# Fitting a nanobody to ribosomal protein uS19

The surface this nanobody covered on small ribosomal subunit protein uS19, from Chlamydia felis, combined exposed hydrophobic side chains with acidic and polar neighbours. All structures and binding changes described here were computed predictions, not measurements.

Target sequence: MGRSLRKGPFVDHSLIKKVRAMNLLEKKAPIKTWSRRSMITPEMIGHTFEVHNGKKFLTVFVSETMVGHKLGEFSPTRMFKSHPVKKG

Starting nanobody: EVQLVESGGGVVQPGGSLRLSCAASGFTFTYSIDYWYRQAAGIERELIAYIFKDDFIYYVDSVKGRFTISRDNSENTMYLQMNSLRAEDTGLYYCARRPVDRGLTPSSPLSREHWGQGTLVTVSS

Predicted starting complex, target first:
């Protein structure tokens, strides 16, 4: 038995509009977005997104296993921090 | 060469039914996102439904409850069952299929959306 996702929780209208427009093009380009809270939908599979993390855009390639997650999960805000100075 | 051929369009009275088919050749669409679009004269092409893995089915509000998208992998064919047809459903209906198999890369020619030429649906008395 298959499971059907309804229109789903949150998907930013401006984001899905860009995805649908890009799907009509013969040549695809990365899609910039600030919509970290949007759920990843099947229409997004195979697209590259540049997702803002609050500081910069990080590149996110969407695969099937990411469907149902939020874009922001793949563009973390945490920066790799400098470690404390070595003892001694 | 990958080809998609729509069929099943025609003239039907309001309230009638049609079943559109989208038969594929040159590639087996086992793992794809499958779409139906329609285009009325002078208007932009409109996505009306898609299906992926039977887990993800989408319909635009204007067709929800009246149209049913499905596919049959053994026939390499997908379908659109259209019931309770209205005059505003008149238009050219296109299928599109986009393979997303794990072995395909974004740059692969097979990874692009493949389109049919369209089949005409006319709803008139």
């Amino acid at each position: 038995m298959g499971r059907s996702l309804r229109k789903g929780p949150f998907v930013d209208h401006s984001l899905i509009k860009k995805v649908r427009a890009m799907n009509l093009l013969e040549k695809k380009a990365p899609i910039k977005t600030w919509s970290r809270r949007s759920m990843i939908t099947p229409e997004m599979i195979g697209h590259t997104f540049e997702v803002h993390n609050g500081k910069k855009f990080l590149t996110v390639f969407v695969s099937e296993t990411m469907v149902g997650h939020k874009l922001g999960e793949f563009s973390p805000t945490r920066m790799f921090k400098s470690h404390p100075v070595k003892k001694g | 060469e990958v080809q998609l051929v729509e069929s099943g369009g025609g003239v039907v009275q309001p309230g009638g039914s049609l079943r559109l088919s989208c038969a594929a050749s040159g590639f087996t669409f086992t793992y794809s996102i499958d779409y139906w679009y329609r285009q009325a004269a002078g208007i932009e092409r409109e996505l009306i439904a898609y299906i992926f893995k039977d887990d993800f089915i989408y319909y635009v509000d204007s067709v929800k409850g009246r149209f049913t998208i499905s596919r049959d992998n053994s026939e390499n064919t997908m379908y659109l069952q259209m019931n309770s047809l209205r005059a505003e459903d008149t238009g050219l209906y296109y299928c599109a299929r986009r393979p997303v198999d794990r072995g395909l890369t974004p740059s692969s020619p097979l990874s692009r959306e493949h389109w049919g030429q369209g089949t005409l649906v006319t709803v008139s008395s």

Numbering runs sequentially along each chain, without an antibody scheme. Initially, the binder's second recognition loop, CDR2, laid aromatic rings over target Pro42, Ile45 and Val67. CDR1 and CDR2 both reached target Glu64, CDR3 stretched from target Phe61 to Asn23, and the framework met a target helix at Arg20 and Leu24. This nanobody served as the current lead until a design outranked it.

## 1. Binder positions 31 and 54

Changing tyrosine 31 to lysine and aspartate 54 to proline gave a predicted gain. In CDR1, Tyr31 had hydrogen-bonded to target Glu64; Lys31 packed against it and formed a salt bridge, pairing opposite charges. Position 54 made no steady contact either way, and binder Lys53 lost its packing on Glu64. The charge pair plausibly helped, though proline may also have stiffened CDR2. Both substitutions were carried forward.

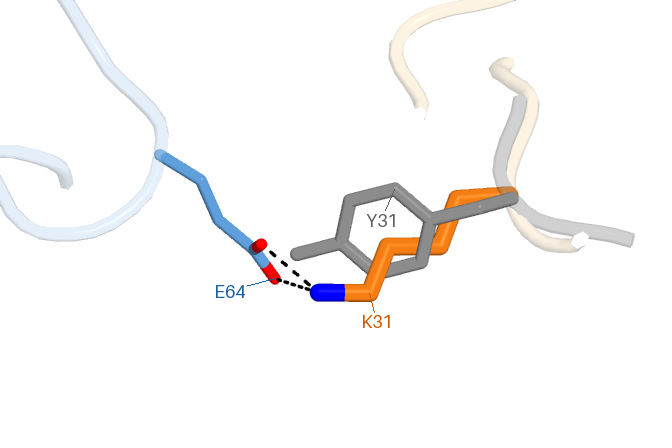
Tyrosine 31 to lysine beside target Glu64, with the old side chain gray, the new one orange and the target blue. Here and below, any dashes link polar atoms that lie close in one sampled model; only those that persist from model to model count as bonds in the text.

## 2. Binder positions 103 and 104

With glycine 103 to arginine and leucine 104 to serine, the design probably ranked lower and was set aside. Neither new CDR3 residue held a steady contact, whereas Leu104 had grazed target Ile45 and Phe61. Binder Glu113 gained a salt bridge to target Lys28, but Lys31 lost its bridge to Glu64, perhaps a poor exchange.

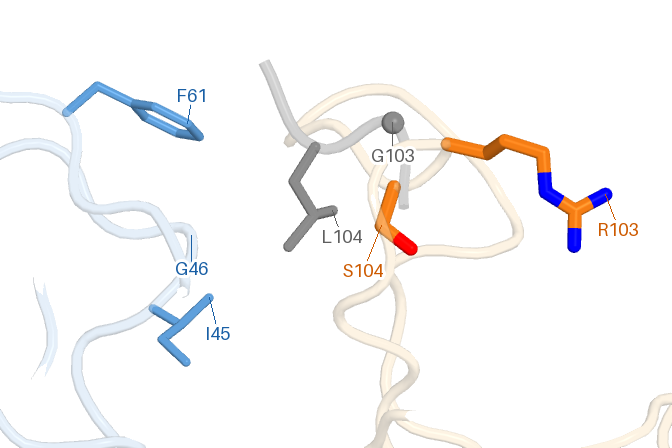
Glycine 103 to arginine and leucine 104 to serine, with target Ile45, Gly46 and Phe61.

## 3. Binder positions 52 and 56

Phenylalanine 52 to alanine and phenylalanine 56 to tyrosine brought a large predicted loss. Together, the original CDR2 rings had covered target Pro42, Ile45, Glu64 and Val67; afterwards the binder could not be placed reliably. Removing one ring and making the other more polar may have undermined a hydrophobic anchor. Neither substitution was kept.

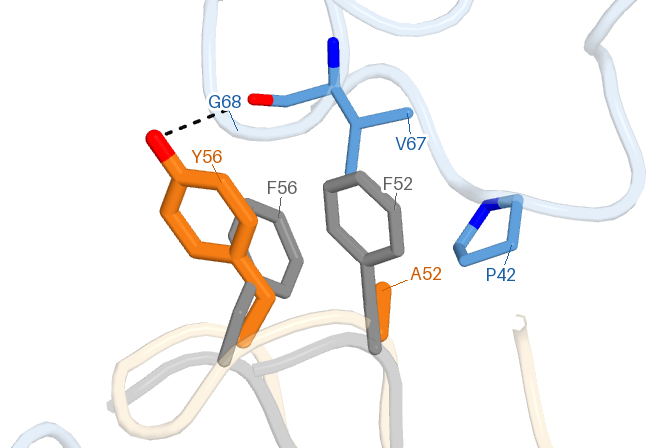
Phenylalanine 52 to alanine and phenylalanine 56 to tyrosine near target Pro42, Val67 and Gly68, with the old binder overlaid on the new pose.

## 4. Binder positions 35, 52 and 53

Combining tyrosine 35 to asparagine, phenylalanine 52 to leucine and lysine 53 to tyrosine ranked far lower than the current lead. Binder Tyr35 and Lys53 had only brushed the target, so losing the well-packed Phe52 ring was the likeliest cause. With three substitutions and no trustworthy pose, that remained an inference.

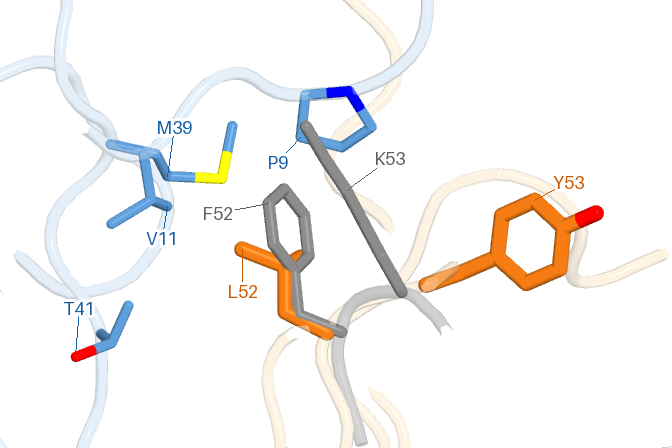
Phenylalanine 52 to leucine and lysine 53 to tyrosine near target Pro9, Val11, Met39 and Thr41, with the old binder overlaid on the new pose.

## 5. Binder positions 31 and 106

The design carrying lysine 31 to aspartate and proline 106 to isoleucine was predicted to bind worse and was dropped. Asp31 put a negative charge beside target Glu64, replacing a salt bridge with likely repulsion. In CDR3, Pro106 had rested on target Phe61, while Ile106 met Gly46 in a shifted pose.

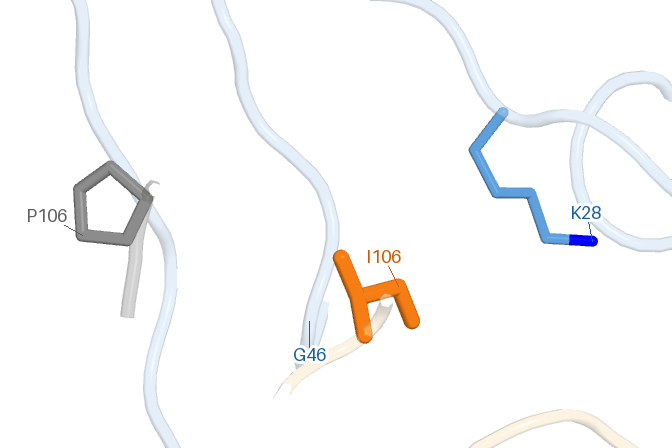
Proline 106 to isoleucine near target Lys28 and Gly46, with the old binder overlaid on the new pose.

## 6. Binder positions 98 and 106

A predicted loss followed arginine 98 to isoleucine and proline 106 to valine. Arg98 had packed against target Asn23 and hydrogen-bonded to the backbone of Glu43 and Ile45, bonds an isoleucine side chain cannot make. The pose moved, and Val106 met target Ile45 while binder Phe52 and Val100 left it. New backbone bonds to the target's amino terminus apparently did not compensate, and the current lead stood.

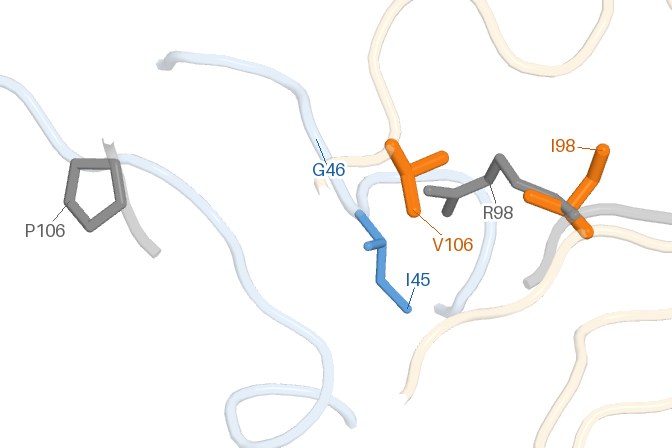
Arginine 98 to isoleucine and proline 106 to valine near target Ile45 and Gly46, with the old binder overlaid on the new pose.

## 7. Binder positions 52 and 113

With phenylalanine 52 to tyrosine and glutamate 113 to tyrosine, the nanobody was predicted to bind better. Tyr52 preserved the ring's contacts with target Pro42, Ile45 and Glu64 and added a hydrogen bond to Glu64. In CDR3, Glu113 had met only target Asn23, while Tyr113 also covered hydrophobic Leu24.

As the pose shifted, binder Tyr50 gained a hydrogen bond to target Glu43 and the Thr105 backbone gained one to target Lys28, although Arg98 lost its bond to Ile45. Either substitution could have driven the gain, and both entered the current lead.

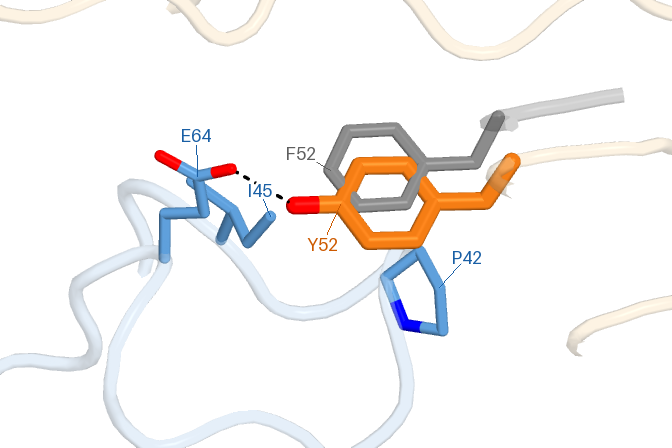
Phenylalanine 52 to tyrosine, with target Pro42, Ile45 and Glu64.

## 8. Binder positions 31 and 113

Returning lysine 31 to tyrosine while changing tyrosine 113 to leucine ranked lower. Tyr31 only skimmed target Glu64, giving up the salt bridge. Leu113 made a backbone hydrogen bond to target Glu26 but no longer covered Asn23 and Leu24. Both lost interactions may have mattered, and neither substitution was retained.

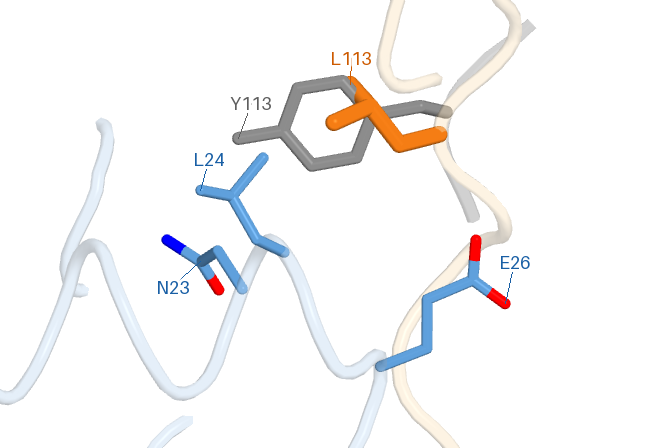
Tyrosine 113 to leucine, with target Asn23, Leu24 and Glu26.

## 9. Binder positions 31, 100 and 110

Lysine 31 to serine, valine 100 to phenylalanine and leucine 110 to proline gave a probable predicted loss and were not adopted. Ser31 replaced the salt bridge to target Glu64 with a hydrogen bond, and Phe100 stayed on target Ile45. Leu110 had nestled against target Glu26, Lys28, Gly46 and His47, whereas Pro110 met Leu24 instead, suggesting that part of CDR3 had been unseated.

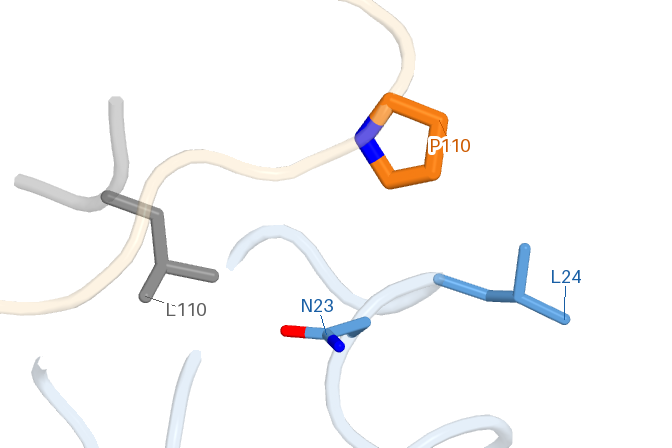
Leucine 110 to proline near target Asn23 and Leu24, with the old binder overlaid on the new pose.

## 10. Binder positions 99, 104 and 110

Together, proline 99 to alanine, leucine 104 to alanine and leucine 110 to proline ranked lower, leaving the current lead unchanged. Positions 99 and 104 had little or no contact before or after. Pro110 reached target Glu26 and Lys27 but abandoned Lys28, Gly46 and His47. Binder Val100 also left target Ile45, and Tyr113 left Leu24, consistent with a distorted CDR3.

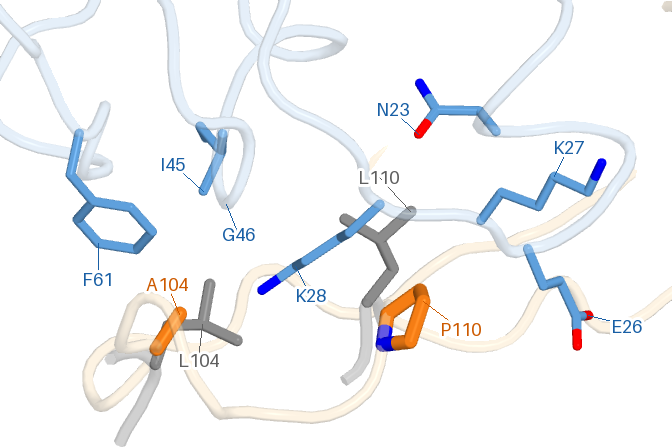
Leucine 110 to proline and leucine 104 to alanine, with target residues including Glu26, Lys27, Lys28 and Phe61.

## 11. Binder positions 29, 31 and 104

Phenylalanine 29 to aspartate, lysine 31 to serine and leucine 104 to alanine produced a predicted gain. Position 29 had no steady contact in either form, Ser31 traded the salt bridge for a hydrogen bond to target Glu64, and Ala104 merely grazed target Phe61. Binder Val100 gained packing against Glu64, but the contacts did not clearly explain the improvement. All three substitutions joined the current lead, so a positive charge at 31 was evidently dispensable here.

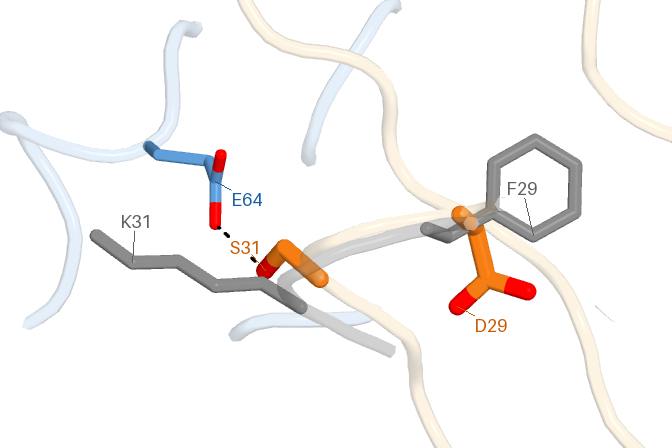
Lysine 31 to serine and phenylalanine 29 to aspartate, with target Glu64.

## 12. Binder positions 33 and 52

After isoleucine 33 to asparagine and tyrosine 52 to serine, the design was predicted to bind far worse and was discarded. Both original residues had pressed on target Pro42, with Tyr52 also engaging Ile45 and Glu64. No dependable pose emerged, plausibly because small polar side chains could not cover this hydrophobic patch.

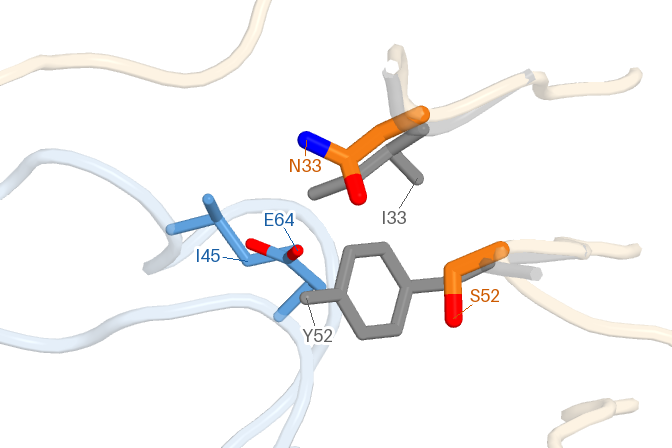
Isoleucine 33 to asparagine and tyrosine 52 to serine near target Ile45 and Glu64, with the old binder overlaid on the new pose.

## 13. Binder positions 52, 54 and 104

Reverting tyrosine 52 to phenylalanine, proline 54 to aspartate and alanine 104 to leucine ranked slightly lower. Phe52 kept the packing but lacked the hydrogen bond to target Glu64, which also lost its contacts with binder Ser31 and Val100. Asp54 and Leu104 made little or no contact. The small loss suggested that the ring mattered more than its hydroxyl, and the current lead stayed.

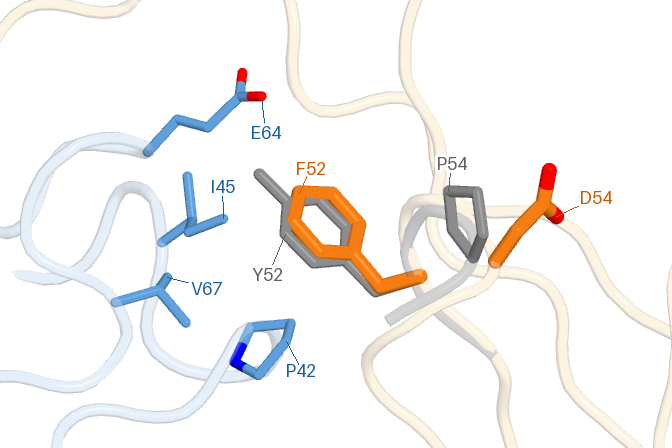
Tyrosine 52 to phenylalanine and proline 54 to aspartate, with target Pro42, Ile45, Glu64 and Val67.

## 14. Binder positions 104 and 113

Alanine 104 to leucine and tyrosine 113 to arginine led to a slight predicted loss and were not kept. Leu104 now rested on target Phe61. Arg113 held on to target Leu24 and hydrogen-bonded to the Asn23 backbone, its long side chain perhaps partly replacing the ring. However, binder Tyr37, Pro106 and Arg112 lost contacts with target Leu24, Lys28 and Glu26, respectively.

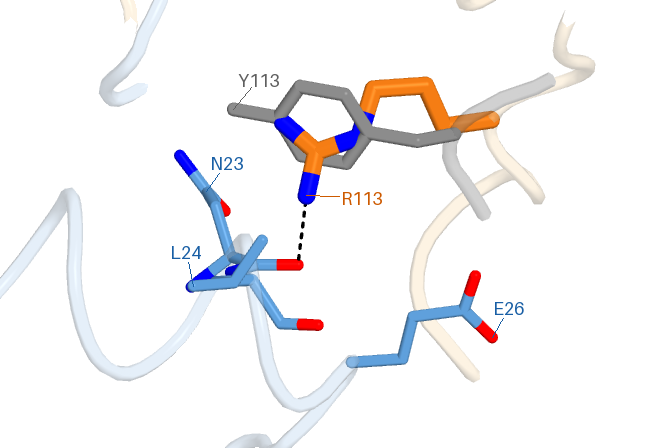
Tyrosine 113 to arginine, with target Asn23, Leu24 and Glu26.

## 15. Binder positions 102 and 113

The design with arginine 102 to histidine and tyrosine 113 to valine was predicted to bind worse. Arg102 had formed a salt bridge with target Glu64; the shorter, mostly neutral histidine made no steady contact. Val113 met target Asn23 and made a backbone hydrogen bond to Glu26, but missed Leu24. Binder Tyr50, Tyr52 and Lys53 also lost interactions with the target's glutamates. Neither substitution was adopted.

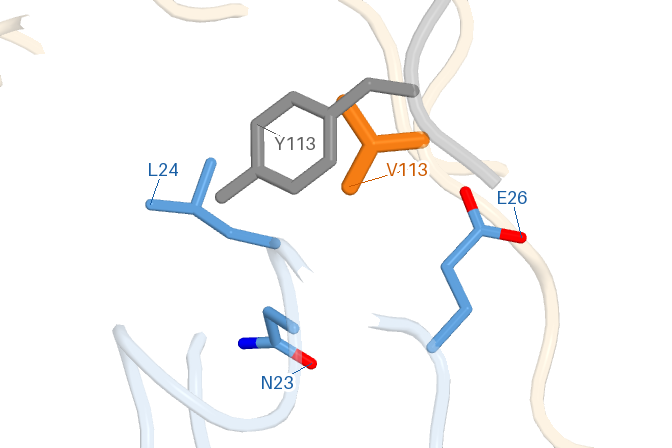
Tyrosine 113 to valine, with target Asn23, Leu24 and Glu26.

## What the predictions favored

Design 11 was the overall best and ranked far higher than the start. It carried Asp29, Ser31, Tyr52, Pro54, Ala104 and Tyr113, and its interface was confidently predicted.

Final nanobody: EVQLVESGGGVVQPGGSLRLSCAASGFTDTSSIDYWYRQAAGIERELIAYIYKPDFIYYVDSVKGRFTISRDNSENTMYLQMNSLRAEDTGLYYCARRPVDRGATPSSPLSRYHWGQGTLVTVSS

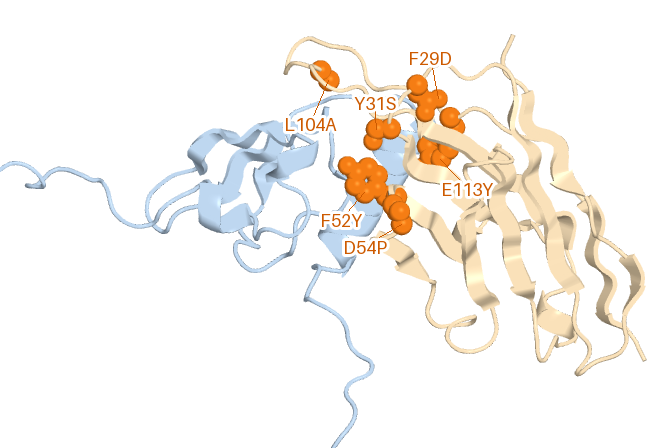
The final complex, with the target pale blue, the binder pale orange and side chains that differ from the start as orange spheres.

Because substitutions always came in groups, individual preferences remain inferences. The predictions most strongly favored covering target Pro42 and its neighbours with hydrophobic binder Ile33 and aromatic rings at 50, 52 and 56. Around target Glu64, they favored hydrogen-bond donors and positive charges: serine or lysine at 31, Tyr52, Lys53 and Arg102. Target Leu24 suited a large side chain at 113, preferably tyrosine, alongside framework Tyr37 and Trp115. Binder Pro106 and Leu110 seated CDR3 around target Lys28.

The choices to avoid, by these predictions, were removing the ring at 52, placing an acid at 31, shortening 113, putting proline at 110, and giving up the arginines at 98 or 102.